Client: My target is uracil phosphoribosyltransferase from Clostridia: MKSVTVLQHPLAGNCLRTLRNRDTRVEEFRQAMYKLGVLLAVETTKDLRTEMDTVITPLDVEAKCPYVVDSRILLVPILRAGLGFLDSFLDVLPGARVAHIGISRDHVTLEARPYLDSVPGQPSDFDRVFVLDPMLATGNSSTKALEIIVNKGYAPGQIKLICAVAVKQGINQVHGKFPEVGIVTAVIDPKLNEKAYIVPGLGDAGDRLYLF

My starting nanobody is: QVQLQESGGGLVQAGGSLRLSCTTSGFTRRILVDSWFRQAPGEEREFVGAIVWSVRITYYADSVKGRFTISRDNAKNTFYLQMNSLKTEDTAVYYCAAVEDESGGAADGGADIYWGQGTQVTVSS

Modelled complex:
Amino acid sequence: MKSVTVLQHPLAGNCLRTLRNRDTRVEEFRQAMYKLGVLLAVETTKDLRTEMDTVITPLDVEAKCPYVVDSRILLVPILRAGLGFLDSFLDVLPGARVAHIGISRDHVTLEARPYLDSVPGQPSDFDRVFVLDPMLATGNSSTKALEIIVNKGYAPGQIKLICAVAVKQGINQVHGKFPEVGIVTAVIDPKLNEKAYIVPGLGDAGDRLYLF
Amino acid sequence: QVQLQESGGGLVQAGGSLRLSCTTSGFTRRILVDSWFRQAPGEEREFVGAIVWSVRITYYADSVKGRFTISRDNAKNTFYLQMNSLKTEDTAVYYCAAVEDESGGAADGGADIYWGQGTQVTVSS
Repeated sequence: MKSVTVLQHPLAGNCLRTLRNRDTRVEEFRQAMYKLGVLLAVETTKDLRTEMDTVITPLDVEAKCPYVVDSRILLVPILRAGLGFLDSFLDVLPGARVAHIGISRDHVTLEARPYLDSVPGQPSDFDRVFVLDPMLATGNSSTKALEIIVNKGYAPGQIKLICAVAVKQGINQVHGKFPEVGIVTAVIDPKLNEKAYIVPGLGDAGDRLYLF
Repeated sequence: QVQLQESGGGLVQAGGSLRLSCTTSGFTRRILVDSWFRQAPGEEREFVGAIVWSVRITYYADSVKGRFTISRDNAKNTFYLQMNSLKTEDTAVYYCAAVEDESGGAADGGADIYWGQGTQVTVSS
């Protein structure tokens, strides 16, 4: 089942305005990406299953409290830009484990290849996997990251891909190969330009976050 | 033309140490990532470790954490994999890789990764 969720929170608009503005300085850009990441994390986690615990309140009475076992959640930022959401997701899911994937183009074959992959080989340790990739443009690197995760035994249905900005082309590429992966994004922009940048977009998220 | 060349491989007893070197040349932009991979016979190439310079984070595969260290000497255009407490399971062809700073284009596929030719490491019991 192909699932695409577009965040409907009005404060996402404030964040996107700051991210899109070419004049936004790196400190403010990081803060806006962090805040957008919090809104995305709240949206992404709405369907998590809960367990029940009982605690004693300061009134010396029992309270039954549903809670999420966040240690069974894996966060996978796609380097570099995915690090812009990582702290937001960890603030919402402090017990989550983190693995990193870095993808670049093989200079000989021109195919997407990992330069870094720390995804655990024990998928039974996790209930959900949240892949953090702010810019879903062509979908090449996102699809390769998803292939790496799925090839280690993670089910596509337990994975969500989390974006700030996506275009239909990238969404279609991901769902063409992994129709069960949920996509959550703050906005869908209309197109890519000839250099495969998202338009109107926000430029290169990695460069704007890390001063390159 | 960009090239990477590994050296320092060889035969070593279990528990021993070995340092691999990767000399780089021909890059016209800075190197953003230095990585090491390995491939045992009949297996897929697997990630060993990387340092991502732009965020100054070093990553290692679980199987090598605490035993292997990546470092770089910018003056020599060389980065290293220091391998300590070697196990027979570490026997493989080791490949270095480098990711060059991107020249623009699609953020999700723009920067190029370049590979070395590989150097054999054999750990005897």

Where do they meet?

Consultant: The structures and every change in binding here are predictions, not measurements. Numbering runs sequentially along each chain, without an antibody scheme.

Target Tyr115 is surrounded by binder Val33, Phe37, Phe47, Val99 and Ile113. CDR2 meets a hydrophobic surface including target Leu79, Leu83, Tyr210 and Phe212, while CDR3 pairs backbone to backbone with target Arg105 and His107.

Client: Consider Ala107Tyr in the binder. Does it raise, lower, or preserve binding?

Consultant: It preserves predicted binding, so the start remains our reference. This CDR3 alanine has no steady partner, and tyrosine only grazes target Ser104, apparently adding little useful packing.

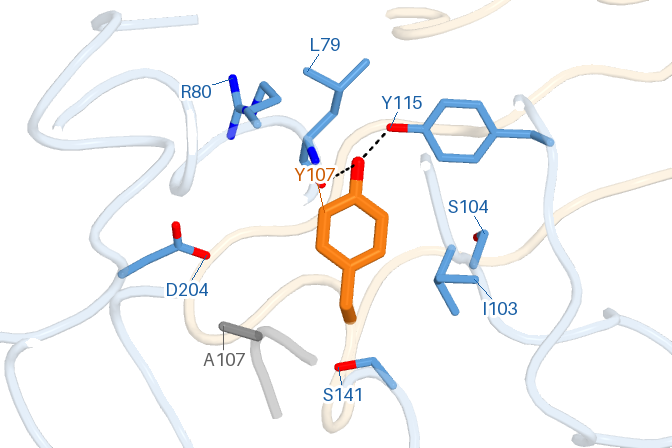
Ala107Tyr is shown with the old side chain gray, the new one orange, and target residues including Ser104 and Tyr115 blue. Throughout, dashed lines are the polar contacts of just the one model drawn; a bond that most other predictions lack is treated as absent in the text.

Client: Does Val33Phe/Asp108Asn leave affinity intact?

Consultant: No, predicted affinity drops. In the reference, CDR1 Val33 rests against target Tyr115, and CDR3 Asp108 hydrogen-bonds to target Thr138 and Gly139. The new design cannot be placed reliably, and neither substitution can be blamed alone.

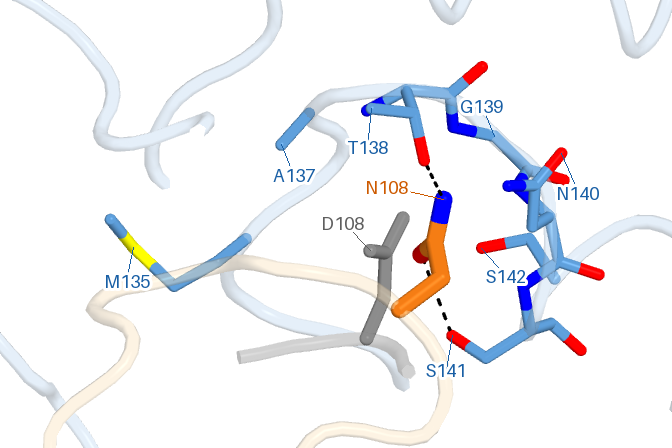
Asp108Asn is shown with target Thr138, Gly139 and Ser141.

Client: Identify the impact of Ser35Arg on binding strength.

Consultant: Computed binding strength decreases. CDR1 Ser35 hydrogen-bonds to the backbone of target Tyr115. Arginine may be too long to do the same, though its placement is uncertain.

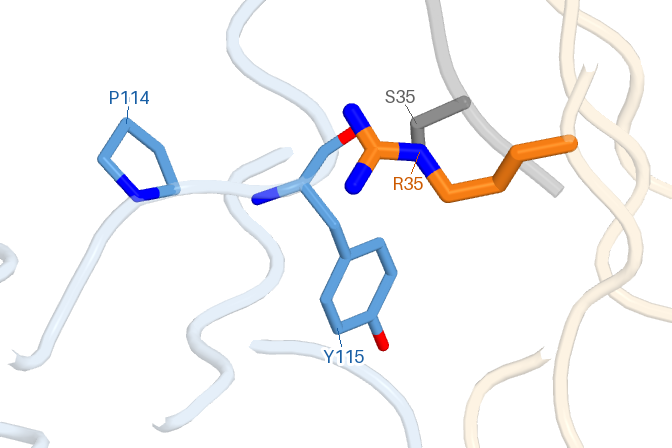
Ser35Arg is shown with target Pro114 and Tyr115.

Client: Consider Arg30Val/Tyr114Thr. Does it raise, lower, or preserve binding?

Consultant: It lowers predicted binding. CDR1 Arg30 only brushes target Phe212, whereas CDR3 Tyr114 lies against target His107. Losing that ring might matter, but the substitutions come together and yield no dependable structure.

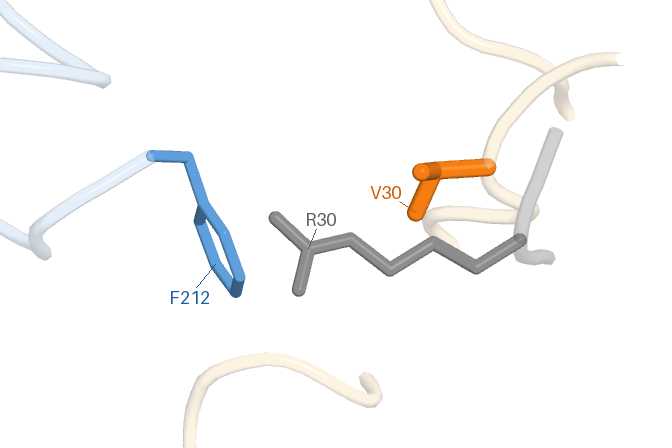
Arg30Val, laid onto the earlier design's pose, is shown with target Phe212.

Client: Does Val33Ala leave affinity intact?

Consultant: Predicted affinity actually increases, making this the reference. Alanine still contacts target Tyr115, and its smaller size may let that ring settle more comfortably. Elsewhere, binder Ala107 gains contact with target Ala196, and binder Glu102 no longer sits close to the like-charged target Asp204.

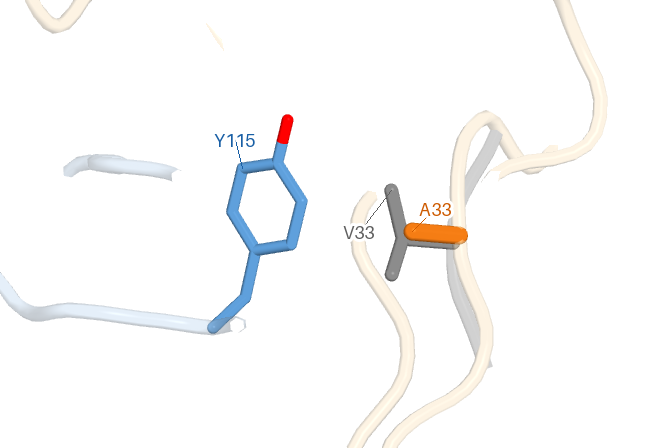
Val33Ala is shown with target Tyr115.

Client: What is the impact of Gly105Ala on binding strength?

Consultant: Modelled strength is essentially unaffected, so the reference stands. This CDR3 glycine skims target Tyr197 and Asp204. Alanine makes a backbone hydrogen bond to that tyrosine, and packing around target Phe212 increases, without an evident benefit.

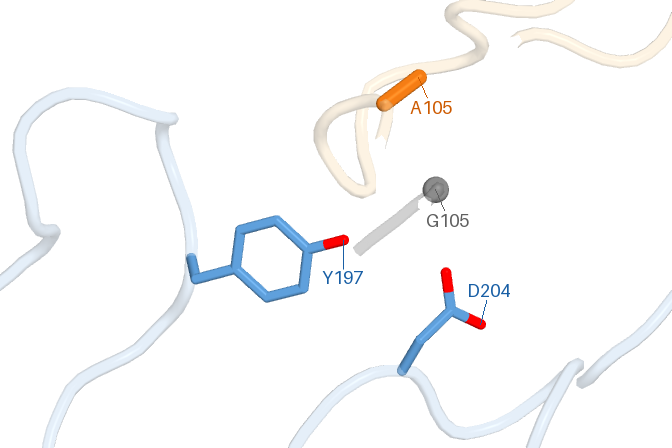
Gly105Ala is shown with target Tyr197 and Asp204.

Client: Consider Ser54Ile/Ala106Tyr. Does it raise, lower, or preserve binding?

Consultant: It preserves predicted binding and is not adopted. Both original residues make only glancing contact. CDR2 Ile54 now meets target Arg80 and Leu83, and CDR3 Tyr106 meets target Arg105. However, binder Ser35 loses its hydrogen bond, so gains and losses may cancel.

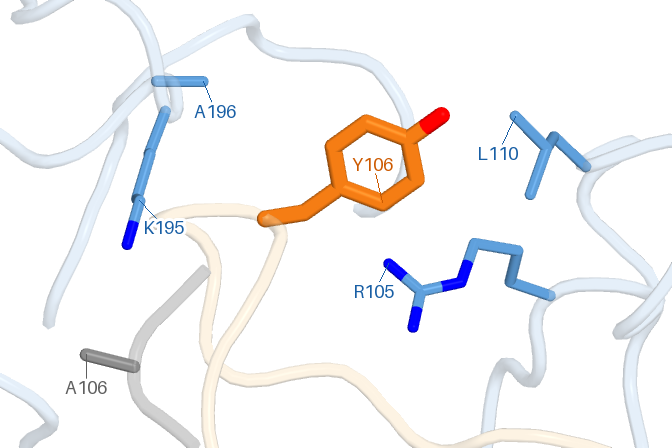
Ala106Tyr is shown with target Arg105, Leu110, Lys195 and Ala196, with the old binder laid onto the new pose.

Client: Does Ser54Ile/Ile113Leu leave affinity intact?

Consultant: Computed affinity increases, and this becomes the reference. The binder shifts, and where Ser54 grazed target Arg80, isoleucine nestles among target Leu79, Arg80, Leu83 and Tyr210, a largely nonpolar patch. CDR3 Leu113 keeps the backbone pairing but gives up isoleucine's packing against target Ser104, Asp106 and Tyr115. Since Ser54Ile brought no gain alongside Ala106Tyr, the benefit may depend on the combination.

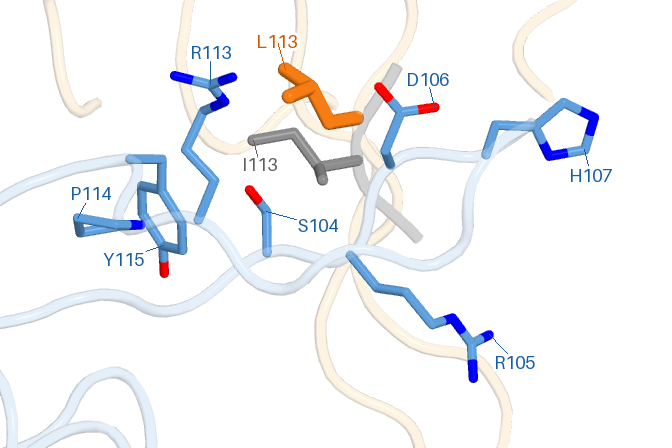
Ile113Leu is shown with target Ser104, Arg105, Asp106, His107 and Tyr115.

Client: Identify the impact of Arg30His/Val52Tyr.

Consultant: Predicted binding strength decreases. CDR2 Tyr52 retains valine's contacts with target Tyr115 and Leu116 and adds a hydrogen bond to the former's backbone, but binder Tyr59 loses its own bond there. Binder His30 also gives up arginine's contact with target Phe212. The new bond may merely replace an old one while packing suffers.

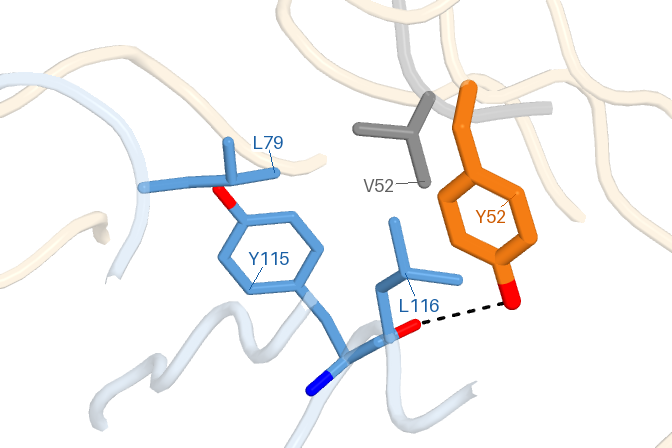
Val52Tyr is shown with target Leu79, Tyr115 and Leu116.

Client: Consider Ala107Pro. Does binding rise, fall, or hold?

Consultant: It is predicted to hold, and the reference keeps alanine. Proline trades contact with target Ala137 for target Ala196, apparently an even exchange of small nonpolar surfaces.

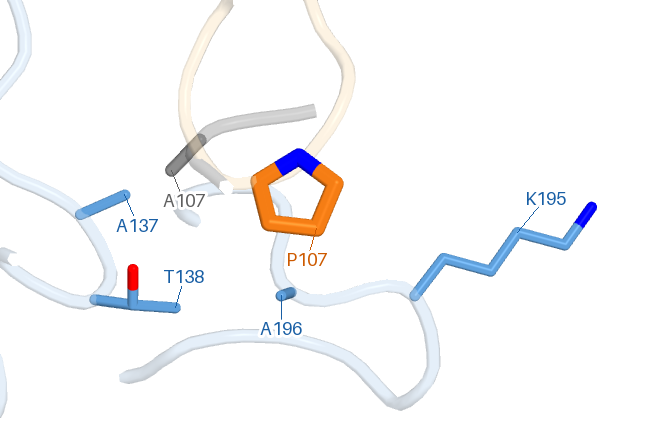
Ala107Pro is shown with target Ala137 and Ala196.

Client: Does Asp112Leu leave affinity intact?

Consultant: Predicted affinity actually increases, so leucine joins the reference. CDR3 Asp112 forms a salt bridge with target Arg105, whereas leucine leans against target His107. Binder Tyr59 also gains a hydrogen bond to the backbone of target Leu116. A salt bridge must repay the cost of stripping water from its charges, so nonpolar packing may be worth more here.

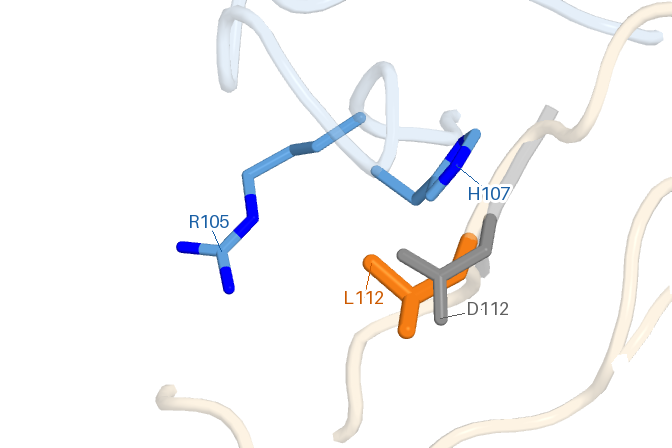
Asp112Leu is shown with target Arg105 and His107.

Client: What does Val55Ile/Ala111Asp do to binding strength?

Consultant: Modelled strength decreases. CDR2 Ile55 keeps target Leu83 but exchanges target Leu79 for His100, and binder Ile54 loses Leu79 too. CDR3 Asp111 retains the backbone bond to target Arg105 without alanine's packing against target Ser104. Disturbed hydrophobic packing is plausible, though neither substitution is isolated.

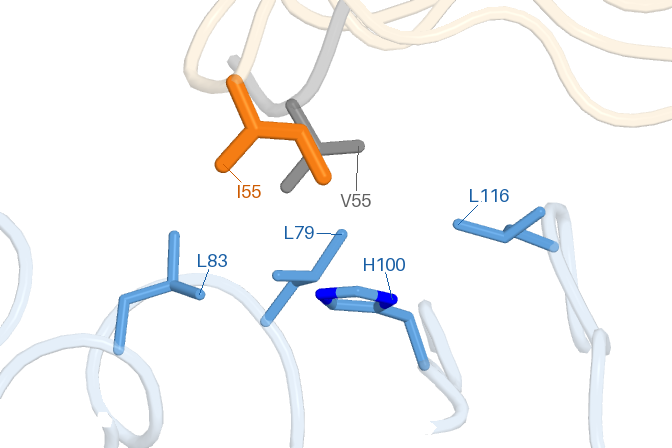
Val55Ile is shown with target Leu79, Leu83 and His100.

Client: Consider Ser103Leu/Tyr114Leu. Does it raise, lower, or preserve binding?

Consultant: It lowers predicted binding. CDR3 position 103 stays at the fringe of target Asp207, an unpromising neighbour for leucine. Binder Leu114 still meets target His107, but binder Leu113 loses a hydrogen bond to that histidine. Tyrosine may support this stretch better, although both its replacements come with another substitution.

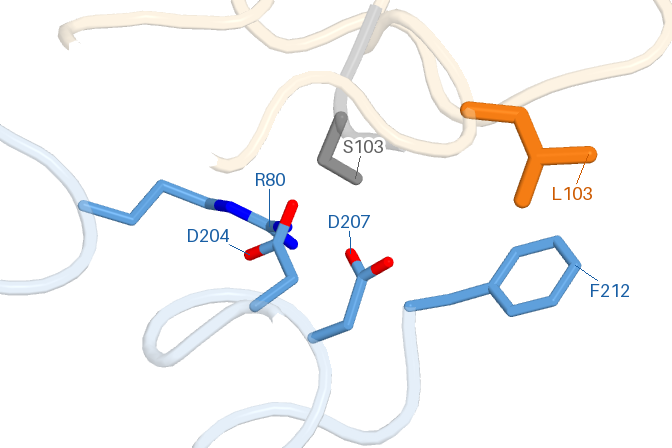
Ser103Leu is shown with target Arg80, Asp204, Asp207 and Phe212.

Client: Does Leu113Lys leave affinity intact?

Consultant: Yes, computed affinity is intact, and the reference keeps leucine. Both residues bond to target Arg105 and His107 through their backbone, which probably explains the tolerance.

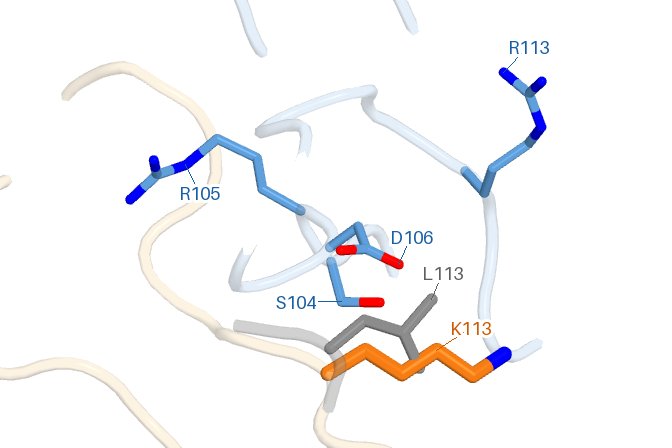
Leu113Lys is shown with target Ser104, Arg105, Asp106 and Arg113.

Client: Identify the impact of Ile54Phe/Ala111Asp.

Consultant: Predicted binding strength increases, and both enter the reference. Binder Phe54 keeps target Leu79, Arg80 and Tyr210 and exchanges Leu83 for Phe212, while binder Asp111 again keeps only its backbone bond. The binder shifts, restoring its Ser35, Phe37 and Phe47 contacts with target Tyr115. An aromatic ring plausibly suits the aromatic patch, but Phe54 is never assessed alone.

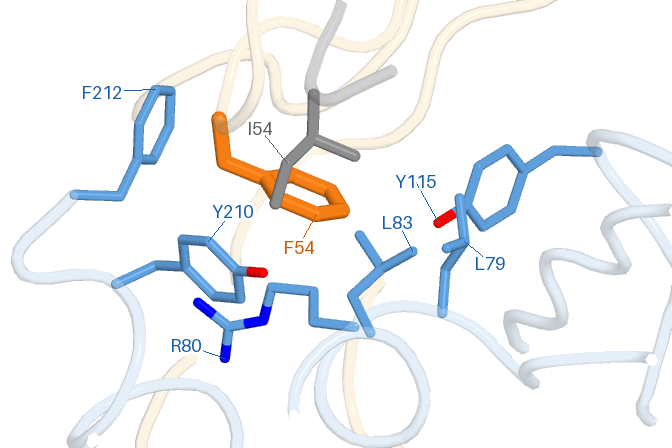
Ile54Phe is shown with target Leu79, Arg80, Tyr210 and Phe212.

Client: Consider Ser35Arg/Leu113Asp. Does binding rise, fall, or hold?

Consultant: It is predicted to fall sharply. Binder Arg35 touches target Tyr115 without serine's hydrogen bond, and the pose changes, with framework Phe37 and Phe47 losing that tyrosine. Binder Asp113 keeps the backbone pairing and adds a hydrogen bond to target Ser104. Ser35Arg is unfavorable alone, so it probably contributes, though aspartate may too.

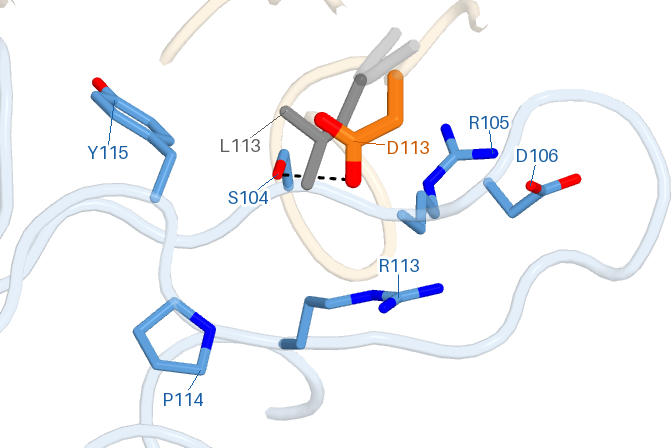
Leu113Asp is shown with target Ser104, Arg105, Asp106 and Tyr115.

Client: Does Gly109Tyr leave affinity intact?

Consultant: Yes, predicted affinity is about the same, and the reference stands. This CDR3 glycine brushes target Arg105, while tyrosine lies against target Arg105, Ala112, Asn140 and Ser141. The contacts do not explain why this brings no gain.

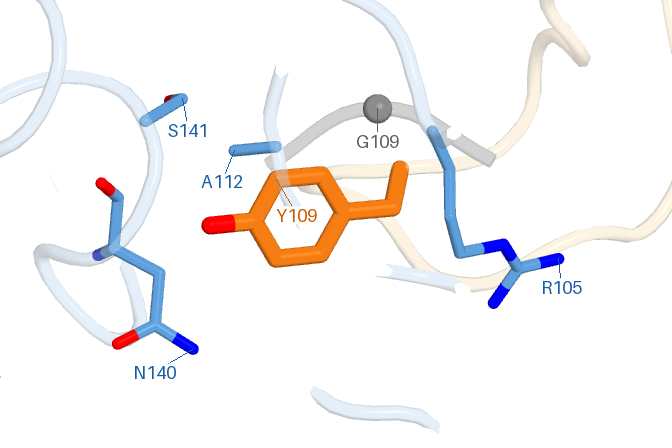
Gly109Tyr is shown with target Arg105, Ala112, Asn140 and Ser141.

Client: Identify the impact of Ala33Tyr.

Consultant: Computed binding strength decreases greatly. Alanine sits against target Tyr115, whereas the tyrosine design has no trustworthy placement. Crowding is a reasonable inference, consistent with alanine beating valine and with the setback involving phenylalanine here.

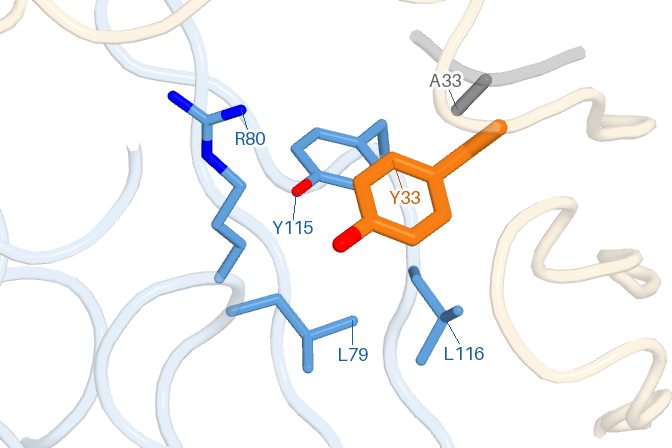
Ala33Tyr is shown with target Leu79, Arg80, Tyr115 and Leu116.

Client: Which design is best overall?

Consultant: Val33Ala/Ser54Phe/Ala111Asp/Asp112Leu/Ile113Leu has a confidently modelled interface and is predicted to bind far better than the start. Its sequence is: QVQLQESGGGLVQAGGSLRLSCTTSGFTRRILADSWFRQAPGEEREFVGAIVWFVRITYYADSVKGRFTISRDNAKNTFYLQMNSLKTEDTAVYYCAAVEDESGGAADGGDLLYWGQGTQVTVSS

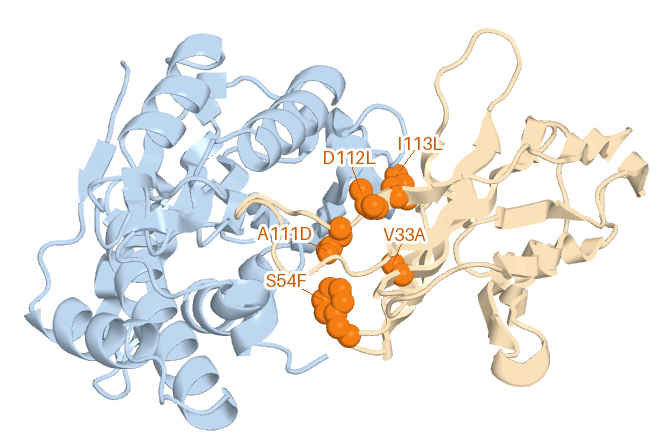
The whole final complex is shown with the target pale blue, the binder pale orange, and side chains that differ from the start as orange spheres.

Client: What does this target want from a binder?

Consultant: Around target Tyr115, the predictions favor small CDR1 residues, Ala33 for packing and Ser35 for hydrogen bonding, supported by framework Phe37 and Phe47. Against target Leu79, Tyr210 and Phe212, they favor a large hydrophobic residue at binder position 54, with valines retained at 52 and 55, although that evidence comes from paired substitutions.

Along target Arg105 and His107, they favor backbone pairing through binder positions 111 and 113, leucine over aspartate at 112, and probably tyrosine at 114. Binder position 113 accepts leucine or lysine.

The predictions argue most clearly against bulk at binder position 33 and arginine at 35. Larger side chains at binder positions 107 and 109 are tolerated but bring no expected gain, even when they add contacts.